The binder covers a largely hydrophobic stretch of beta sheet, bordered by loops and a few polar side chains, on subunit IIA of the PTS glucose transporter from Erysipelotrichaceae.

The target's sequence is MWNLLKKKKKEMIVSPIQGKLINLSMVKDEAFASKAMGDGFAVEPSENKIVAPISGTICAVFPTKHAFGIANDHAELIVHIGIDTVNLKGVGFHSFVEQGEKVKQGQVIAEIDLDAITQQGYDITTMVVFTDNNVPKLLKLNEFVCGGEEVAELE

The starting design, a 63-residue minibinder, is MNLLELLKNESPRMSAIYFHEYEYVGEYEDDEVEVAYIGDPDIRKKISRDIYEKMRERVKELQ

Predicted starting complex, target first:
């Protein structure tokens, strides 16, 4: 009985940051909004801390620390912090993790200077994009979420 | 991060997103291409022409 219930348990995805969770299609960057880079969701942030959306291995830390790749046996995703934020050349981004490091879901992996980034005129909308063809089922939409809150599931 | 490692096992999409942030700088007589990261031009990688063309193709598929 219990093993059959476990077979139906879904991989849960937590929000990487506190803010308003929006549909990926609403992101002001066509490459993300069209899902050319993968399906996912976005958050308009209200906090500085970034947490891991899944447990897994940090498979990428982009050189300017504006994006992180995380993978486990079930999913591979990018947390991409902001729009065109690679052009900030690392200013306002701080990583607490390195490539190859194992992380737990909800673990703080980075910190951003939200005020400095937005003062420079950048859109800080943060995206979770599944680069492995997973299509998340959103449990929250157009509502405020906490960092580490369960917001989506994979079938 | 090693671009070759990204090509092999991590994700075609992730590698294309990552490579998209590198720009062509020049090439060498040994069939190698040099690319520089747009976020930090001191971050440079020297890759084979075959790898470079494959990554360009992946980037085009995203667009």
């Amino acid at each position: 009985m219990w093993n059959l219930l476990k077979k139906k348990k879904k991989e849960m995805i937590v929000s990487p940051i506190q803010g308003k969770l929006i549909n990926l299609s609403m992101v002001k960057d066509e490459a993300f909004a069209s899902k050319a880079m993968g399906d996912g969701f976005a958050v308009e942030p209200s906090e500085n801390k970034i947490v891991a959306p899944i447990s897994g291995t940090i498979c990428a830390v982009f050189p300017t620390k504006h994006a992180f790749g995380i993978a486990n046996d079930h999913a591979e995703l990018i947390v991409h912090i902001g729009i065109d934020t690679v052009n900030l050349k690392g200013v306002g981004f701080h990583s607490f993790v390195e490539q190859g490091e194992k992380v737990k879901q909800g673990q703080v992996i980075a910190e951003i200077d939200l005020d400095a980034i937005t003062q420079q005129g950048y859109d800080i909308t943060t995206m979770v994009v599944f680069t492995d063809n997973n299509v998340p089922k959103l449990l929250k939409l157009n509502e405020f979420v906490c960092g580490g809150e369960e917001v989506a599931e994979l079938e | 991060m090693n671009l070759l490692e990204l090509l092999k096992n991590e994700s075609p999409r992730m590698s294309a997103i990552y490579f998209h942030e590198y720009e062509y700088v020049g090439e060498y007589e040994d069939d190698e291409v040099e690319v520089a990261y747009i976020g930090d031009p001191d971050i440079r990688k020297k890759i084979s022409r075959d790898i470079y063309e494959k990554m360009r193709e992946r980037v085009k598929e995203l667009q």

Nothing here is measured in a lab: every structure and every outcome is a computer prediction. The binder lays its second helix across the target's Met37, Phe62, Ile78 and Thr131, while its second strand and the following loop meet Pro63, Thr64 and Val86. Each design is made from, and compared with, the best design so far.

The first design, I17P, is predicted to bind worse. The binder's Ile17 rests against the target's Met37, Phe62 and Ile78, and with proline there the complex cannot be modelled reliably. Proline lacks a backbone NH and probably distorts the second helix.

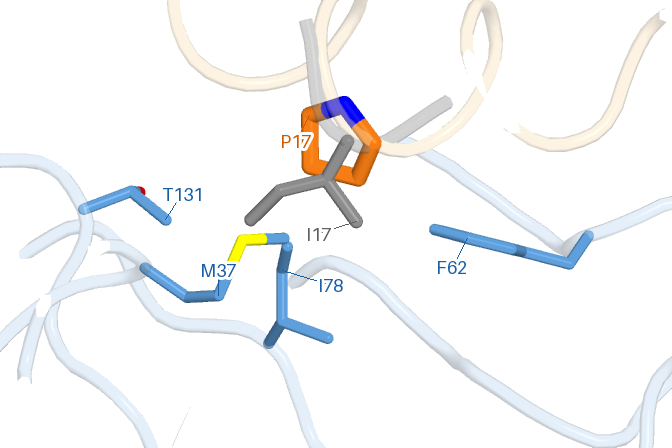
I17P beside Met37, Phe62 and Ile78, with the old side chain gray, the new one orange and the target's residues blue. Dashes in these pictures mark polar contacts in a single prediction; the description keeps to bonds found in a majority of the models.

With S11E and E21V together, predicted affinity falls. The binder's Ser11 hydrogen-bonds to the target's Glu76 and the backbone of Thr131, while its Glu21 lies against Phe62 and Val86 and hydrogen-bonds to His66. The variant has no dependable placement. Charge repulsion near Glu76 or loss of the His66 bond could be responsible.

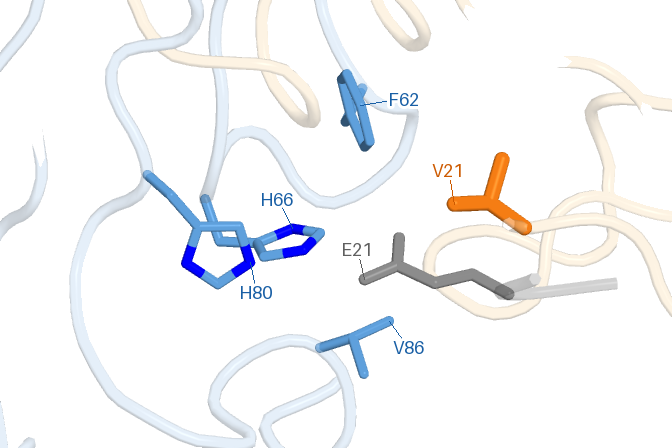
E21V laid onto the earlier design's pose, near the target's Phe62, His66 and Val86.

G39K is disfavored by the calculation. The binder's loop residue Gly39 only grazes the target's Thr64, Val86 and Lys89, and the lysine variant's position is uncertain. The loop may need glycine's flexibility, or a positive charge may sit badly near Lys89.

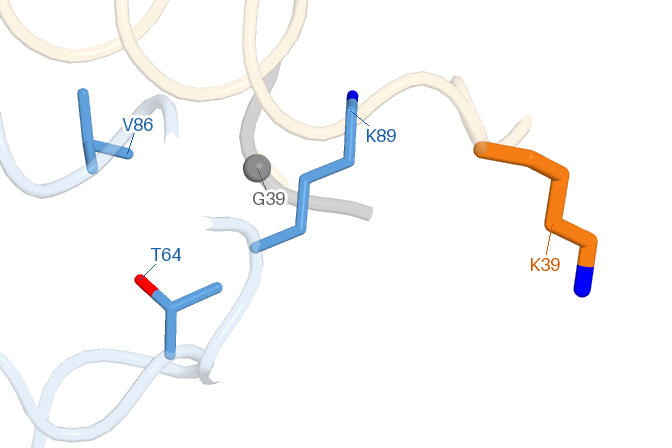
G39K laid onto the earlier design's pose, near the target's Thr64, Val86 and Lys89.

I43L is predicted to be harmless, but brings no gain and is not kept. Either side chain in this binder loop leans on the target's Pro63, suggesting that the contact tolerates a change in branching.

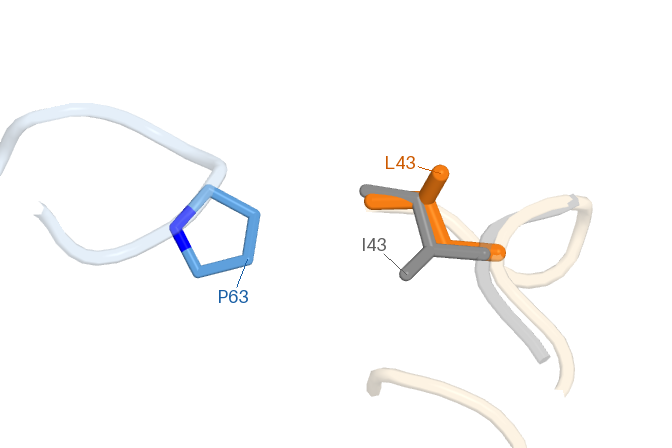
I43L next to the target's Pro63.

Y18I is predicted to bind better. On the binder's second helix, Tyr18 contacts the target's Phe62 and Pro63, whereas Ile18 contacts only Phe62. A lost contact does not explain a gain, though a compact hydrophobic side chain may fit here more easily than a ring. This becomes the best design so far.

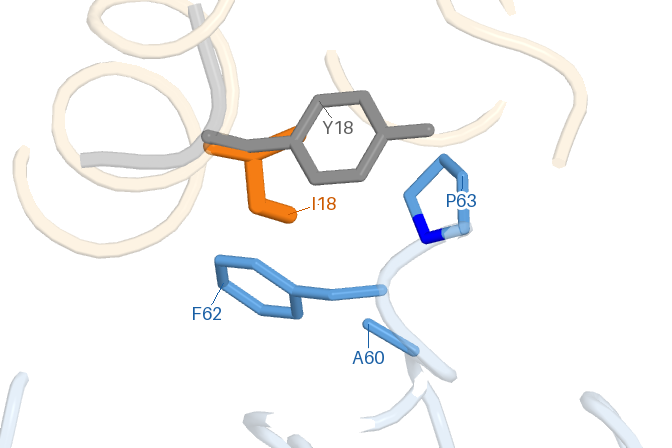
Y18I with the target's Ala60, Phe62 and Pro63.

Combining E21N and Y37F makes predicted affinity fall sharply. The binder's Tyr37 sits against the target's Pro63, Thr64 and Val86 and, in the best design so far, hydrogen-bonds to Thr64. Phenylalanine lacks the hydroxyl, and asparagine may be too short to reach the target's His66 as Glu21 does. No trustworthy complex emerges, and either mutation could be at fault.

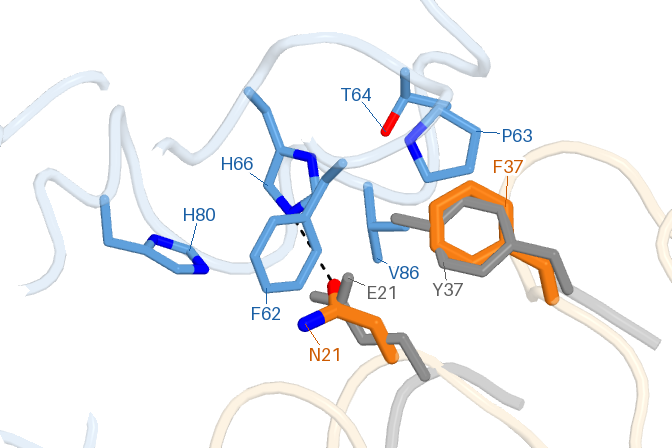
Y37F and E21N among the target's Phe62, Pro63, Thr64, His66 and Val86.

The pair L6E and R13K leaves predicted affinity about the same and is not carried forward. The binder's Arg13 contacts the target's Met37, Gly38 and Thr131 and hydrogen-bonds to Asn133 and the backbone of Ala36. Lysine keeps only the Met37 and Thr131 contacts, and the binder's Ser11 loses its bond to Thr131, so these bonds seem dispensable here. Binder position 6 goes from no lasting contact to brushing the target's Gln99.

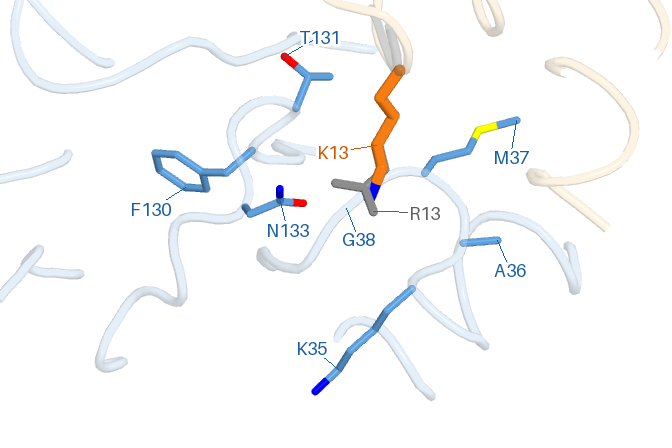
R13K near the target's Ala36, Met37, Gly38, Thr131 and Asn133.

Y37L is predicted to bind much worse. The contacts of the binder's Tyr37 with the target's Pro63, Thr64 and Val86 give way to an uncertain arrangement. Hydrophobicity alone appears insufficient: leucine has neither the ring's broad face nor a hydroxyl to offer Thr64.

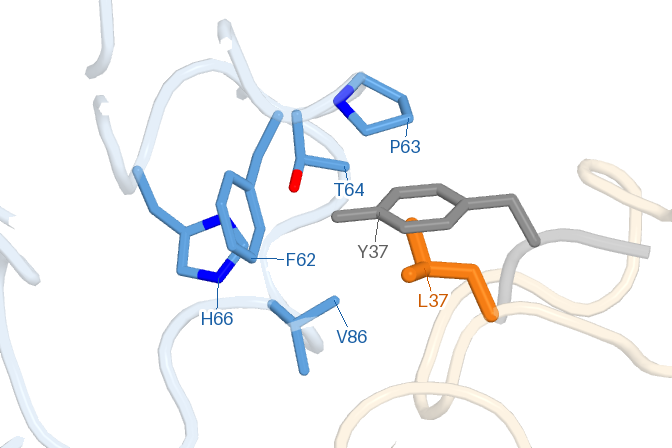
Y37L facing the target's Pro63, Thr64 and Val86.

The calculation is indifferent to D30N, and the best design so far stands. Neither aspartate nor asparagine in this binder loop stays in touch with the target, which probably explains why removing the charge matters little.

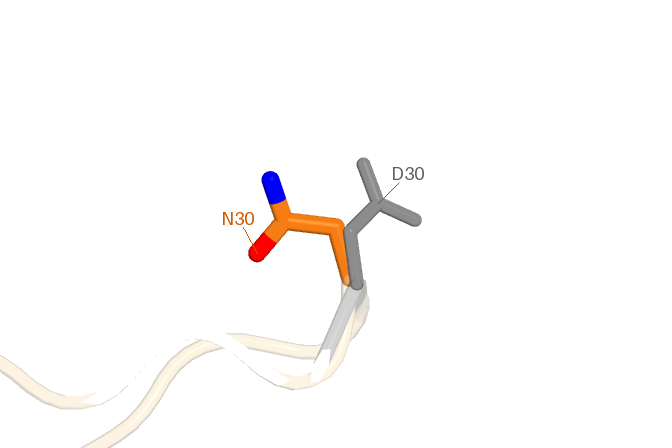
D30N, with no target residue close enough to be drawn.

Together, R13K and I17D are predicted to be very harmful, and the binder cannot be placed with confidence. Since R13K is tolerated alongside L6E, suspicion falls on I17D. It would put a charge against the target's Met37, Phe62 and Ile78, where shedding water is costly for a carboxylate.

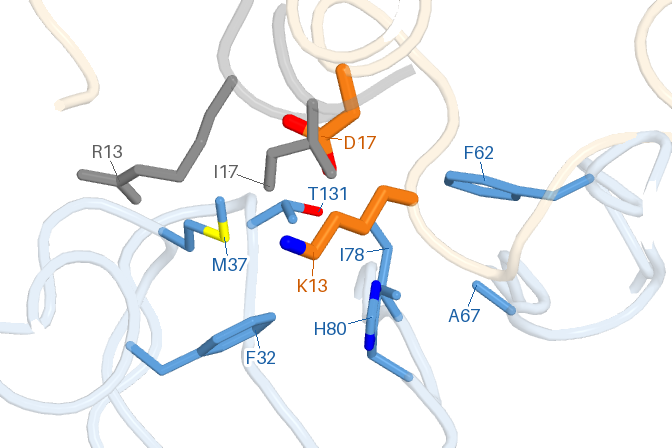
I17D and R13K laid onto the earlier design's pose, near the target's Met37, Phe62, Ile78 and Thr131.

Predicted affinity falls with L62Y and Q63R. At the binder's C-terminus, Leu62 skims the target's Ala36, and tyrosine extends that light touch to Met37. Arg63 also brushes Ala36, whereas Gln63 has no stable contact. Elsewhere, the binder's Met1 leaves the target's Ala60. These small shifts do not clearly explain the decline.

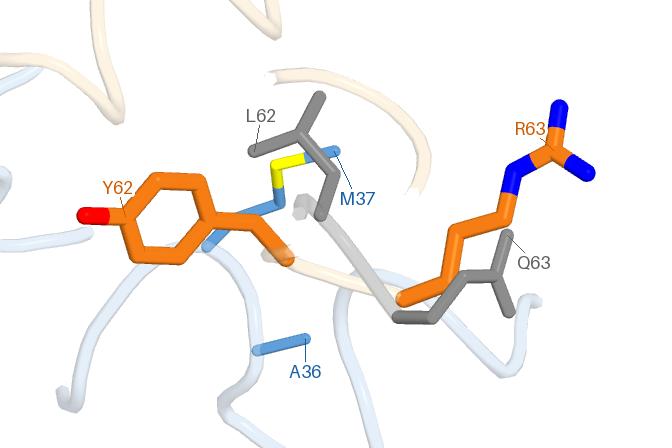
L62Y and Q63R beside the target's Ala36 and Met37.

The design with R13K and Y37D is strongly disfavored by the calculation. It yields no reliable complex, but Y37D is the likelier cause, given the result for leucine there. A short, charged aspartate is a poor substitute for a ring lying on the target's Pro63 and Val86.

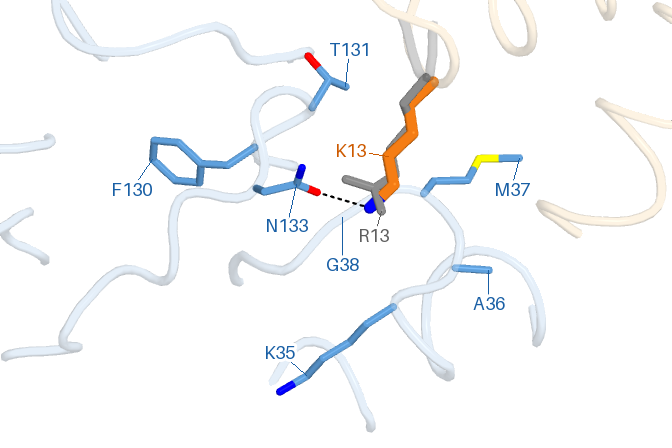
R13K with the target's Met37, Gly38, Thr131 and Asn133.

I17T is predicted to bind worse. Threonine reaches the same target residues as isoleucine, namely Met37, Phe62 and Ile78. Being smaller and partly polar, it probably fills this hydrophobic site less well, even with the same neighbors.

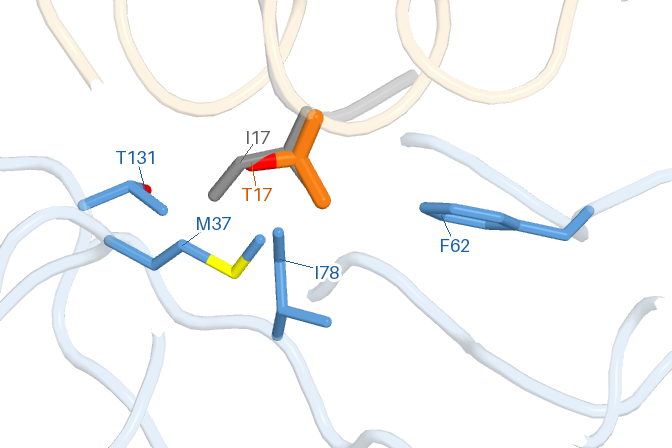
I17T against the target's Met37, Phe62 and Ile78.

With M14E, predicted affinity drops steeply. The binder's Met14 nestles among the target's Gly69, Glu76, Ile78 and Thr131, and glutamate trades this packing for a negative charge close to Glu76. Repulsion and lost packing probably both contribute. The binder's Ile38 gains a backbone hydrogen bond to the target's Lys89, while its Met1 loses contact with Ala60.

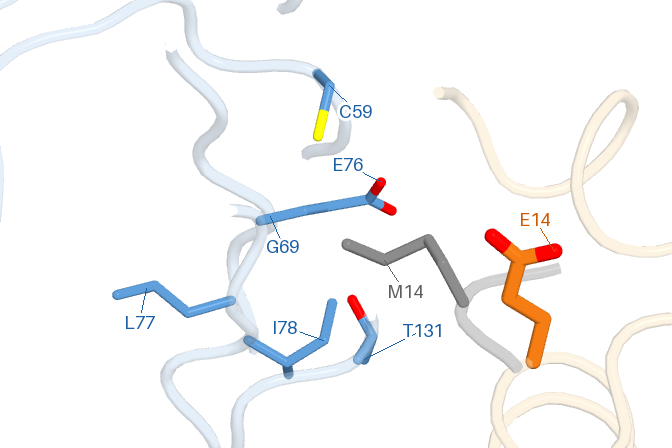
M14E among the target's Gly69, Glu76, Ile78 and Thr131.

The design with E10R and D30N is predicted to bind much better. The binder's Glu10 sits near the like-charged Glu76 of the target, whereas Arg10 forms a salt bridge with it and rests on Cys59. The binder's Met14 also picks up Cys59. Because D30N alone changes little, the gain most likely comes from turning repulsion into attraction. Both mutations join Y18I in the best design so far.

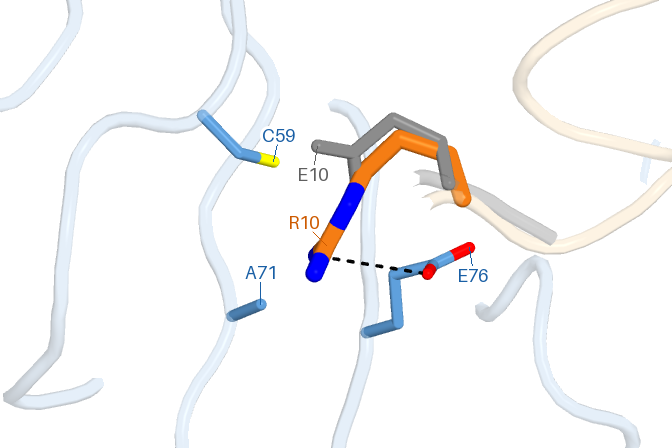
E10R beside the target's Cys59, Ala71 and Glu76.

R13K with Y37L is predicted to be very harmful. The way the chains meet becomes uncertain, as it does with Y37L alone. The binder's new Arg10 apparently cannot make up for removing tyrosine from the target's Pro63, Thr64 and Val86.

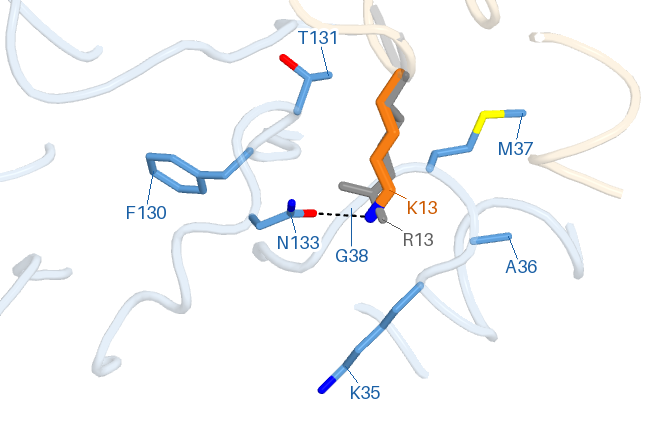
R13K alongside the target's Ala36, Met37, Thr131 and Asn133.

Predicted affinity falls a long way with R10K and R13Q. The binder's Lys10 touches the target's Ala60 and hydrogen-bonds to the backbone of Cys59, but makes no salt bridge with Glu76. Its Gln13 bonds to the backbones of Ala36 and Met37 and still contacts Met37 and Thr131, but gives up Gly38 and Asn133. The binder's Met1 and Met14 also lose Ala60 and Cys59, respectively. The missing salt bridge is a plausible cause, though neither mutation is tested alone.

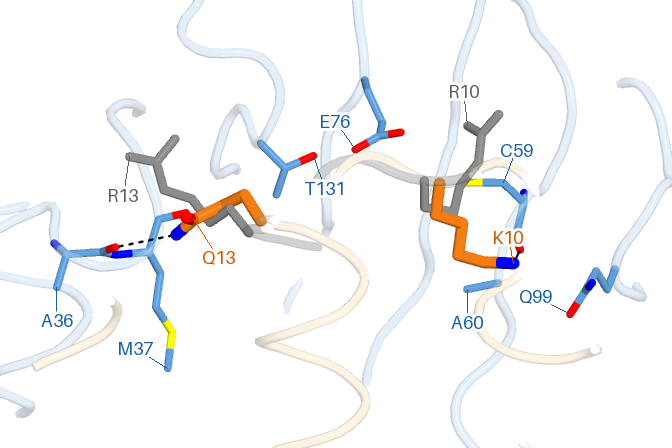
R13Q and R10K near the target's Ala36, Met37, Cys59, Ala60 and Glu76.

M14Y is strongly disfavored by the calculation. Tyrosine keeps methionine's contacts with the target's Cys59, Glu76, Ile78 and Thr131, adds Gly69 and hydrogen-bonds to the backbone of Ala60. These contacts do not account for the result; perhaps a rigid ring fits less comfortably than a flexible chain.

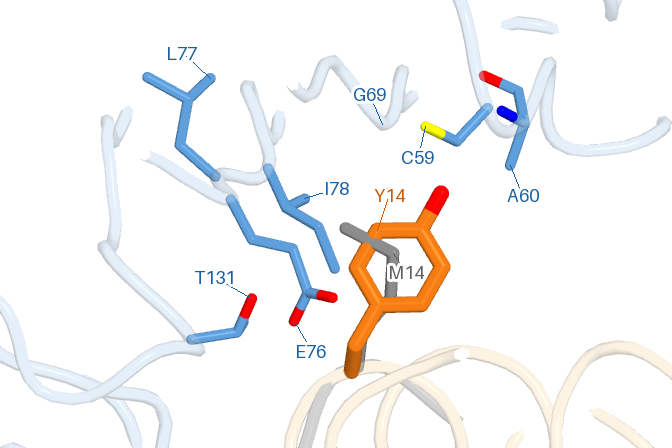
M14Y among the target's Cys59, Ala60, Gly69, Glu76 and Ile78.

The design with M1R and I17V is predicted to bind worse. The binder's Arg1 loses methionine's contact with the target's Ala60, while Val17 still meets Met37, Phe62 and Ile78 with less bulk. The binder's Arg10 also exchanges its Glu76 salt bridge and Cys59 packing for hydrogen bonds to Gln99 and the Cys59 backbone. Any of these changes could contribute.

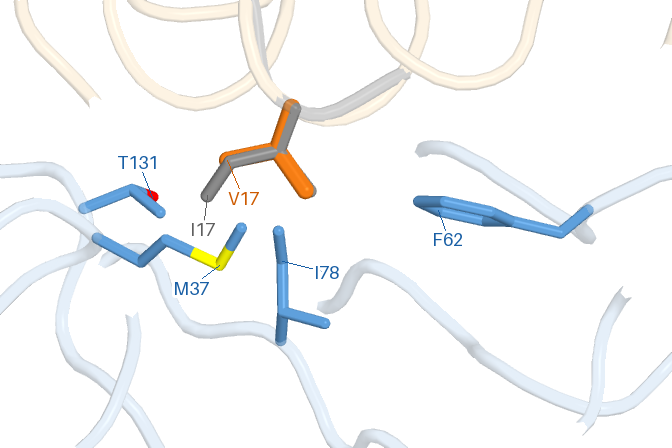
I17V with the target's Met37, Phe62 and Ile78.

The best design overall carries E10R, Y18I and D30N. It is predicted to bind much better than the starting design, and its interface is modelled with confidence.

Its sequence is MNLLELLKNRSPRMSAIIFHEYEYVGEYENDEVEVAYIGDPDIRKKISRDIYEKMRERVKELQ

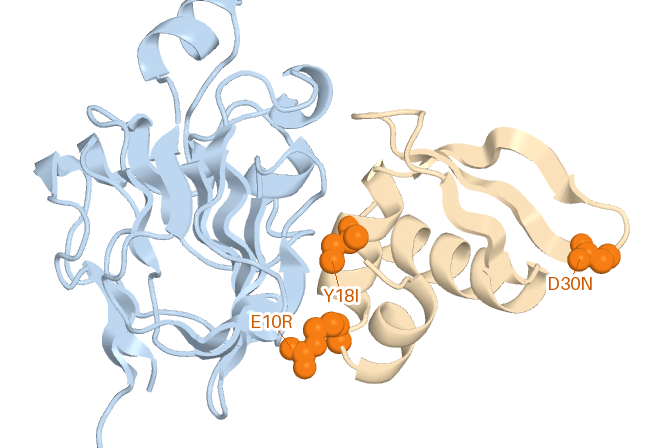
The whole final complex, with the target pale blue, the binder pale orange and the side chains that differ from the start as orange spheres.

For this target, the predictions favor a well-fitted hydrophobic center with matching polar groups around it. On the binder's second helix, that means flexible Met14 against the target's Ile78 and Thr131, Ile17 against Met37, Phe62 and Ile78, and isoleucine in preference to tyrosine at position 18, beside Phe62. On one flank they favor the binder's Tyr37, which covers the target's Pro63 and Val86 and hydrogen-bonds to Thr64. On the other they favor Arg10, paired with the target's Glu76. The binder's hydrogen-bonding Ser11 and Glu21 seem worth keeping, although neither is changed alone, while Lys13, Leu43 and either aspartate or asparagine at position 30 appear tolerated.

The predictions argue against acidic side chains near the target's Glu76. In the binder, they also disfavor tyrosine at position 14, proline or polar residues at 17, leucine or aspartate at 37, and lysine in place of Gly39. Matching shape and charge appears to matter more here than adding contacts.